Client: My antibody Fv covers a patch of loops, strands and helix on the mouse UPF0598 protein C8orf82 homolog.

Target: MWPPSGAVRNLALVLARSQRARTCSGVERVSYTQGQSPEPRTREYFYYVDHQGQLFLDDSKMKNFITCFKDLQFLVTFFSRLRPNHSGRYEASFPFLSLCGRERNFLRCEDRPVVFTHLLASDSESPRLSYCGGGEALAIPFEPARLLPLAANGRLYHPAPERAGGVGLVRSALAFELSACFEYGPSSPTVPSHVHWQGRRIALTMDLAPLLPAAPPP

Starting Fv: VH: QVQLVQPGAEVKKPGTSVKLSCKASGYTFTSYFMHWVRQAPGQGLEWIGEINPSGGFKKYNQKFKGRATLTVDKSTSTAYMELSSLRSEDTAVYYCAKEPGWSSGYRSFGMDVWGQGTLLTVSS VL: DIVMTQSPDSLAMSLGERVTLNCKASQSVNTFVSWYQQKPGQSPKLLIYWASKLESGVPDRFSGSGSATDFTLTISSVQAEDVADYHCQQYKDWPLTFGQGTKLEIK

Here is the predicted structure of the unmutated complex.
Amino acid sequence: MWPPSGAVRNLALVLARSQRARTCSGVERVSYTQGQSPEPRTREYFYYVDHQGQLFLDDSKMKNFITCFKDLQFLVTFFSRLRPNHSGRYEASFPFLSLCGRERNFLRCEDRPVVFTHLLASDSESPRLSYCGGGEALAIPFEPARLLPLAANGRLYHPAPERAGGVGLVRSALAFELSACFEYGPSSPTVPSHVHWQGRRIALTMDLAPLLPAAPPP
Amino acid sequence: QVQLVQPGAEVKKPGTSVKLSCKASGYTFTSYFMHWVRQAPGQGLEWIGEINPSGGFKKYNQKFKGRATLTVDKSTSTAYMELSSLRSEDTAVYYCAKEPGWSSGYRSFGMDVWGQGTLLTVSS
Amino acid sequence: DIVMTQSPDSLAMSLGERVTLNCKASQSVNTFVSWYQQKPGQSPKLLIYWASKLESGVPDRFSGSGSATDFTLTISSVQAEDVADYHCQQYKDWPLTFGQGTKLEIK
């Protein structure tokens, strides 16, 4: 431990589990201008999605529930066109993009680009998970057997559309509700083995673990 | 109170040039694209081009290739459209129009604020 | 260039009637269409963007629908102040293009 100069505290603590202040070296700045057009037939915009599934302009000074995008049509359009960033531009900083007409919308994420926020009742089928504020328009079937609790970060994951990386984050409030359904093995109190859902005891498949680069094997 | 103010009319002879102005107020001028659109008498709307006041990016309708020039003056929040080699077919109302941006979690599109237009008459 | 073709060119309606205006794109523009109202002697006013999203301050008797190539603007119950030219416009690709317009009159 070295004396805090104060200069590195805020960002370093987000990244550090035990990293030294020297490893919190200056944040690499990604240089861009909202609305730039370095190539023909494209305008470029830059966005950020947090662990709550809230979408922001990447350069917004405040990122909270007041400043996040809420317009349903925009959110549905944005996330329904989401795909991996293979454009050759900003791939290291913005792993995803959404192509909306003339707009190439780069997206970086706190965790995953898909964040499930609500469990929706279904009249005719099993429940559905909605994501990123899209309600029924951005929803997929809930698959309780494929829930992946990740002990390393305390977060919960679920399958997401392949075009959006295949795995989505279950936001913390919903993950807390679902965690009540978990059953833990006697030799592994931090990693559940089963989920109890609608009167059934279902073994967790853990098949999403390889898609999360830092996830340990079950 | 977002406003785009344009002069009412201009009269020019064929073969000359005109530089039309569009004074913006009530918003941060450099944060939003500006479009230029014209409308000949009794005709539809025709897009001329767009300009990003912050970075100088410009895009033109190829129909106006080499004749239209879009510029801005950031210090006066004024957009300009210059049209050279005027012809009688260039007689039209010329509008400037602001593209919307973001506010408090809202993103809209289209051209949300229009000037009242400048009537350009090209005649000998 | 993407051509936007509107139909009909003009129509006359009685107060309170339902009006449907059509706009067809020469190739897919997805949902990147806006609609404008232009009253006589005035500049255009944005009504609809994203093919169906109502601009703030626009009466809810206006609605838009469509995707890909076929788009409609609907006025559920025509009012006297709705006398105007109506233009569709695509913003999927450059150059931005407008339809030729539809003139709406009251009988």

Consultant: That surface mixes charged residues, including R41, R43, D71, R102 and E103, with the aromatics Y45, Y47, F69 and F74. Target residues have no prefix, while binder residues take H: or L: for heavy or light, numbered sequentially along each chain. Structures here are predicted, and every effect reflects a computed interface score rather than a measurement.

Client: What does H:G105D do?

Consultant: The predicted effect is neutral, so the start remains the incumbent. In CDR-H3, aspartate keeps glycine's backbone hydrogen bond to K70, adds one to D71 and rests against K70. H:R107 loses contact with F69, which may offset the gains.

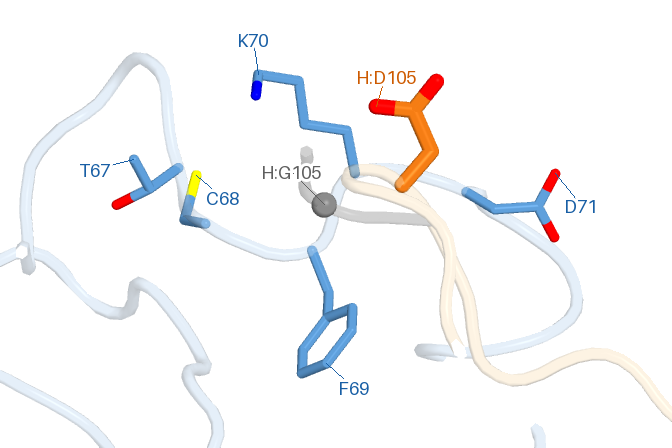
H:G105D near target K70 and D71, with the old residue gray, the new one orange and the target blue. The close-ups each come from a single predicted structure, whose polar contacts are dashed; the text follows the consensus of the predictions, so the two can differ.

Client: And H:S54N+L:W94Q?

Consultant: It is level by the score, and the incumbent stays. H:54 only grazes T33 either way. In CDR-L3, glutamine gives up tryptophan's packing against R41, T42, R43 and R102, though new contacts from H:K59 to S37 and P40 may compensate.

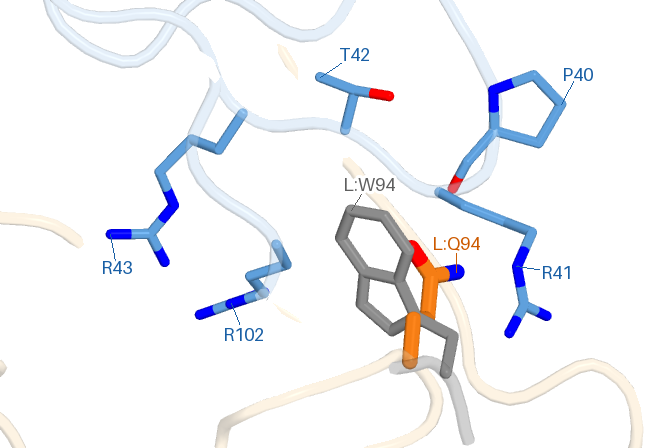
L:W94Q beside target R41, T42, R43 and R102.

Client: How about H:F57W+L:F32Y?

Consultant: The modelled interaction gets much stronger, making this the incumbent. The larger ring in CDR-H2 reaches Q36 as well as S37. In CDR-L1, tyrosine preserves the packing against C100 and G101 and adds a hydrogen bond to the G101 backbone. Both plausibly improve the fit, but their contributions cannot be separated.

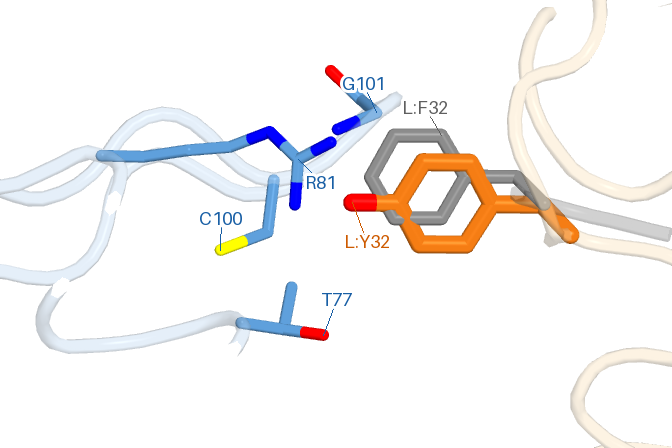
L:F32Y with target T77, R81, C100 and G101.

Client: What happens with L:Y91A?

Consultant: It is computed to be highly unfavorable and is dropped. L:Y91 hydrogen-bonds to R102 through its backbone, which alanine could also do, yet the variant has no reliable docking arrangement. That contact cannot explain the loss; perhaps the ring supports the shape of CDR-L3.

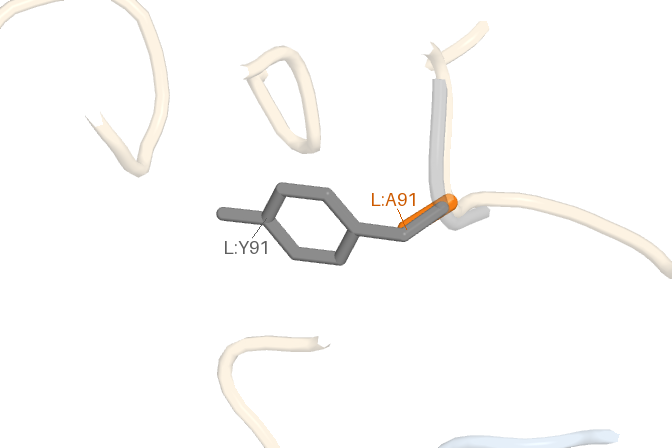
L:Y91A, with the old binder overlaid on the new pose and no target residue near enough to draw.

Client: What about reversing a charge with H:E99R?

Consultant: The predicted effect is strongly negative, so glutamate stays. It forms a salt bridge from CDR-H3 to R43. Arginine would probably repel that partner, and the binder's placement becomes uncertain.

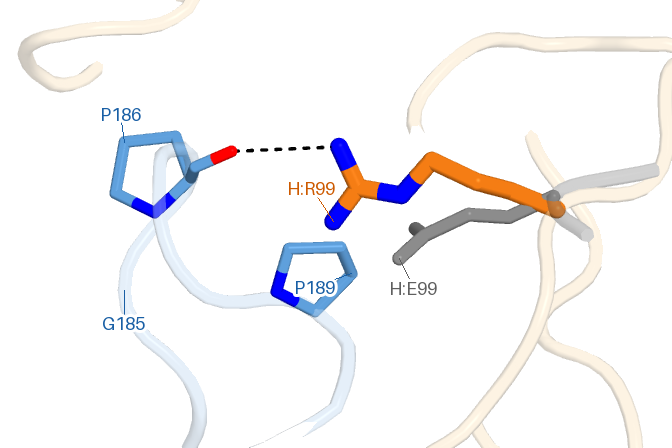
H:E99R near target G185, P186 and P189, with the old binder overlaid on the new pose.

Client: And H:R107Q?

Consultant: Far inferior by the score, it is set aside. This CDR-H3 arginine lies against F74 and pairs with E103, despite the like charge of R43 nearby. Glutamine is shorter and neutral, which may be why no dependable pose emerges.

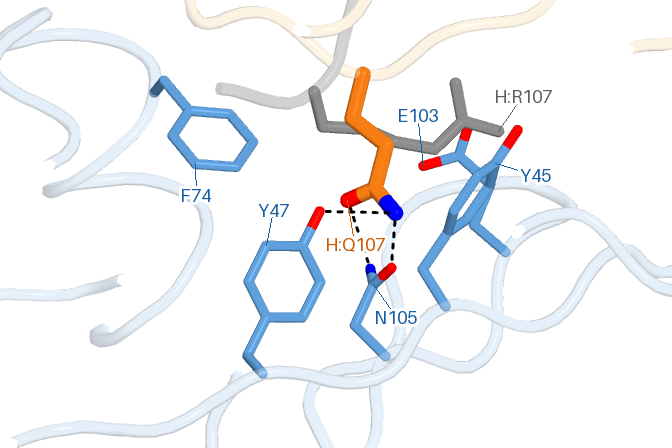
H:R107Q near target Y45, F74 and E103, with the old binder superimposed on the new pose.

Client: How does H:E99D fare?

Consultant: The modelled interaction gets much weaker, and the incumbent stands. Aspartate keeps the charge, but the complex is again poorly defined. Being one carbon shorter, it may miss R43, suggesting that this position needs reach as well as charge.

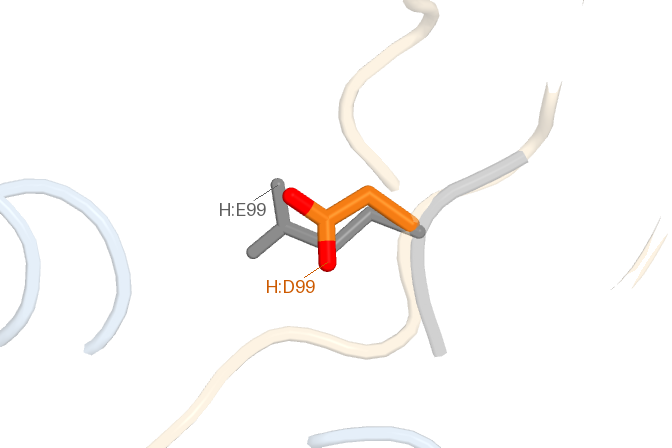
H:E99D, with the old binder superimposed on the new pose and no target residue within drawing range.

Client: What comes of H:K59N+H:F109Y?

Consultant: The pair is computed to be favorable, and both swaps carry forward. In CDR-H2, lysine's contacts with S37, E39 and P40 give way to a hydrogen bond from asparagine to the R41 backbone. In CDR-H3, phenylalanine hardly reaches E103, whereas tyrosine packs against it and forms a hydrogen bond. A hydroxyl suits a carboxylate, though neither swap is isolated.

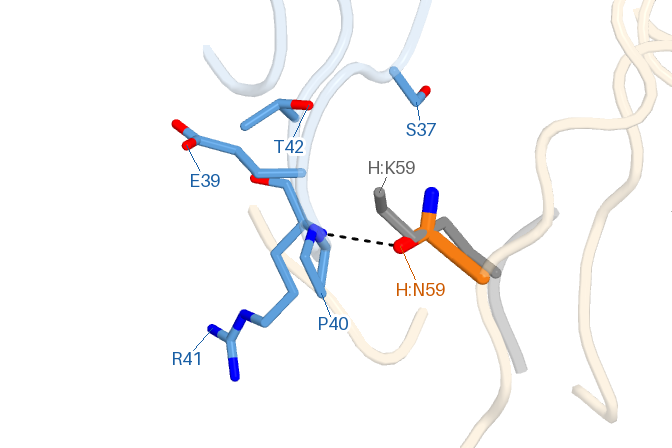
H:K59N beside target S37, E39, P40 and R41.

Client: Then H:N59T?

Consultant: The modelled interaction is essentially unchanged, so asparagine remains. Threonine loses the R41 bond and finds no stable partner, while L:T31 gains a hydrogen bond to Q73. The asparagine's bond therefore looks dispensable.

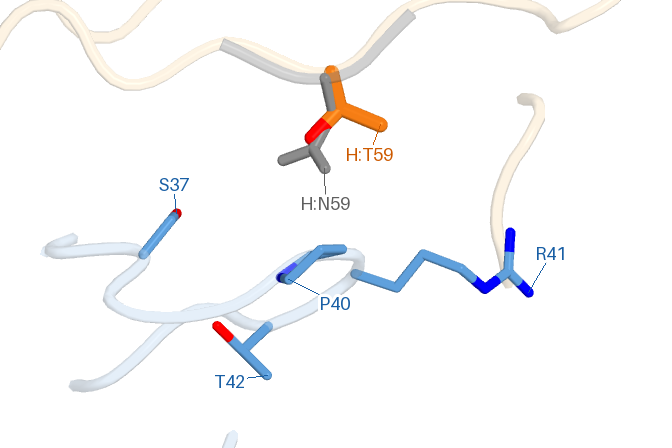
H:N59T with target S37, P40, R41 and T42.

Client: What does H:W102M+L:D93Q give?

Consultant: The predicted effect is negative, and neither swap is kept. Methionine in CDR-H3 still fits against Y45, Y47 and L57, but lacks tryptophan's F69 contact and hydrogen bond to Y47. Glutamine in CDR-L3 forfeits the salt bridge to R41. Either loss could be responsible.

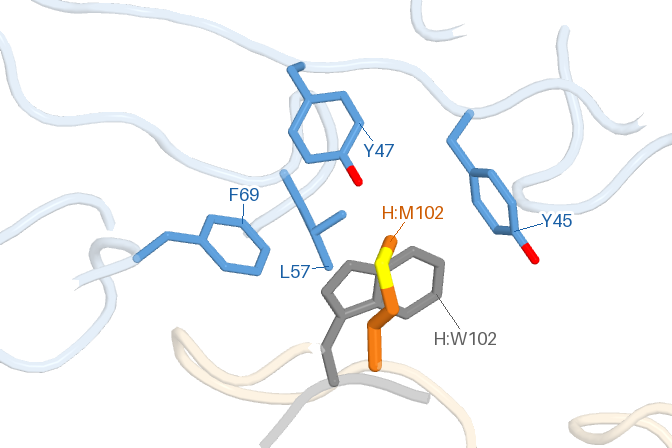
H:W102M among target Y45, Y47, L57 and F69.

Client: And H:F33W+L:N30D?

Consultant: This variant is superior by the score and becomes the incumbent. In CDR-H1, phenylalanine lies against G35 and R43; tryptophan keeps R43, reaches S37 and hydrogen-bonds to the G35 backbone, as its ring NH allows. In CDR-L1, aspartate turns a glancing contact with R81 into a salt bridge, and L:Y32 also bonds to R81. The gain could come from either site or both.

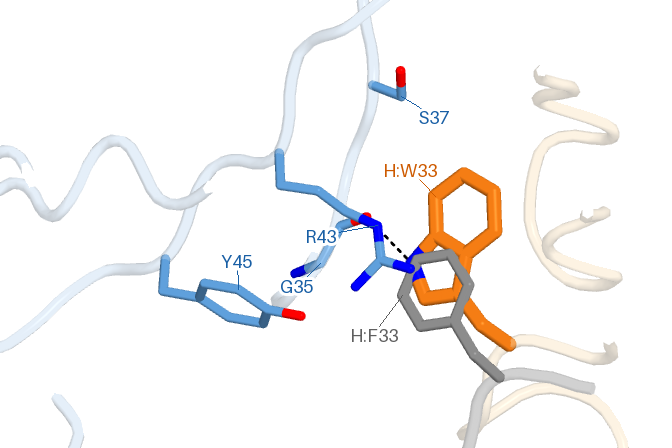
H:F33W beside target G35, S37, R43 and Y45.

Client: How about L:W94L+L:L96D?

Consultant: It is computed to be neutral, leaving the incumbent in place. Leucine at L:94 retains the backbone bond to R41 and packing against R41 and R102, but loses T42 and R43. Aspartate at L:96 gives up the R102 contact without forming a salt bridge, so a nearby opposite charge does not guarantee pairing.

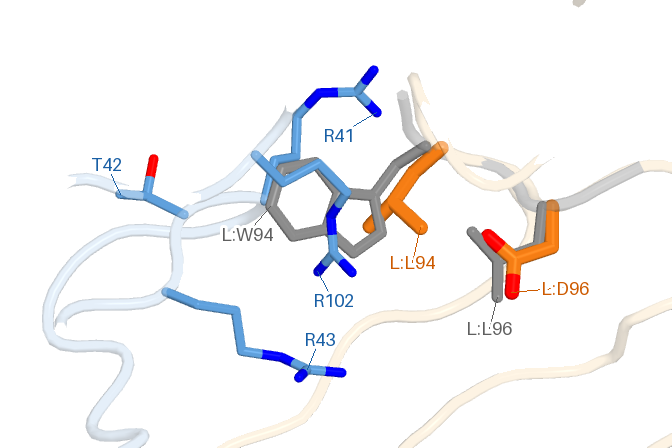
L:W94L+L:L96D with target R41, T42, R43 and R102.

Client: What happens with H:W33A+L:W94E?

Consultant: The modelled interaction gets far weaker, and both swaps are discarded. Alanine loses G35 and S37 and scarcely meets R43. Glutamate gains a salt bridge to R102 but sheds packing against T42 and R43. Since other variants tolerate replacing L:W94, the missing H:33 ring is the likelier cause, although glutamate may contribute.

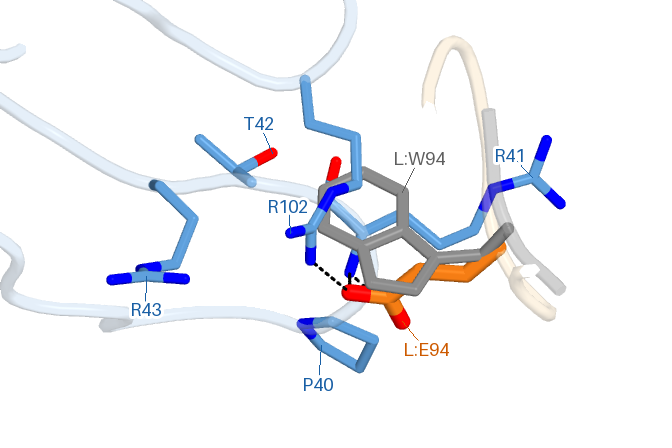
L:W94E near target R41, T42, R43 and R102.

Client: And L:K53L?

Consultant: It is inferior by the score, so lysine stays. This CDR-L2 residue forms a salt bridge with D71 and leans on Q73. Leucine only brushes D71, and new Q73 contacts from L:T31 and L:S52 apparently cannot replace the charge pair.

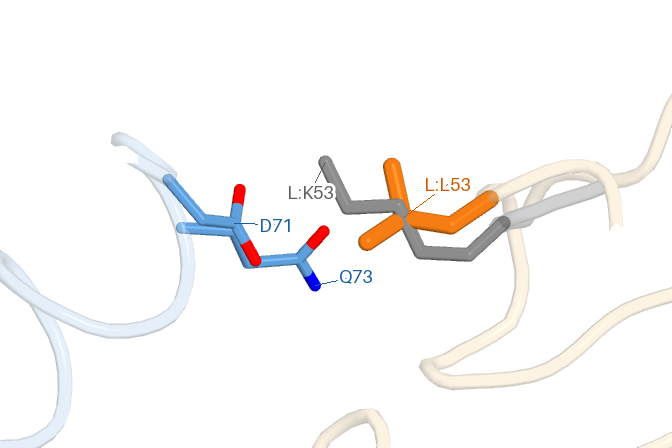
L:K53L beside target D71 and Q73.

Client: Which design is best overall?

Consultant: The incumbent carrying H:F33W+H:W57's parent swap H:F57W, together with H:K59N+H:F109Y and L:N30D+L:F32Y. It is far superior to the start by the score, and its interface is confidently predicted.

Final Fv: VH: QVQLVQPGAEVKKPGTSVKLSCKASGYTFTSYWMHWVRQAPGQGLEWIGEINPSGGWKNYNQKFKGRATLTVDKSTSTAYMELSSLRSEDTAVYYCAKEPGWSSGYRSYGMDVWGQGTLLTVSS VL: DIVMTQSPDSLAMSLGERVTLNCKASQSVDTYVSWYQQKPGQSPKLLIYWASKLESGVPDRFSGSGSATDFTLTISSVQAEDVADYHCQQYKDWPLTFGQGTKLEIK

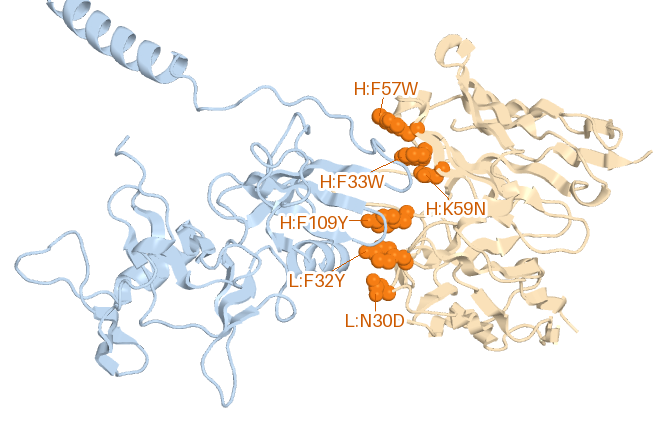
The final complex, with the target pale blue, the binder pale orange and side chains that differ from the start as orange spheres.

Client: What does this target want from a binder?

Consultant: The predictions favor complementary charges with enough reach: H:E99 for R43, H:R107 for E103 and L:K53 for D71. Single swaps support each, as they do tyrosine at L:91. Paired swaps point, less certainly, to tryptophans at H:33 and H:57 along the G35 to S37 loop, H:W102 against the aromatic patch, hydrogen-bonding tyrosines at L:32 and H:109, and aspartates at L:30 and L:93 facing R81 and R41.

H:54, H:59, H:105, L:94 and L:96 tolerate some change. The predictions argue against shortening or reversing the acid at H:99, neutralizing H:R107 or L:K53, and stripping the ring from L:91 or, probably, H:33.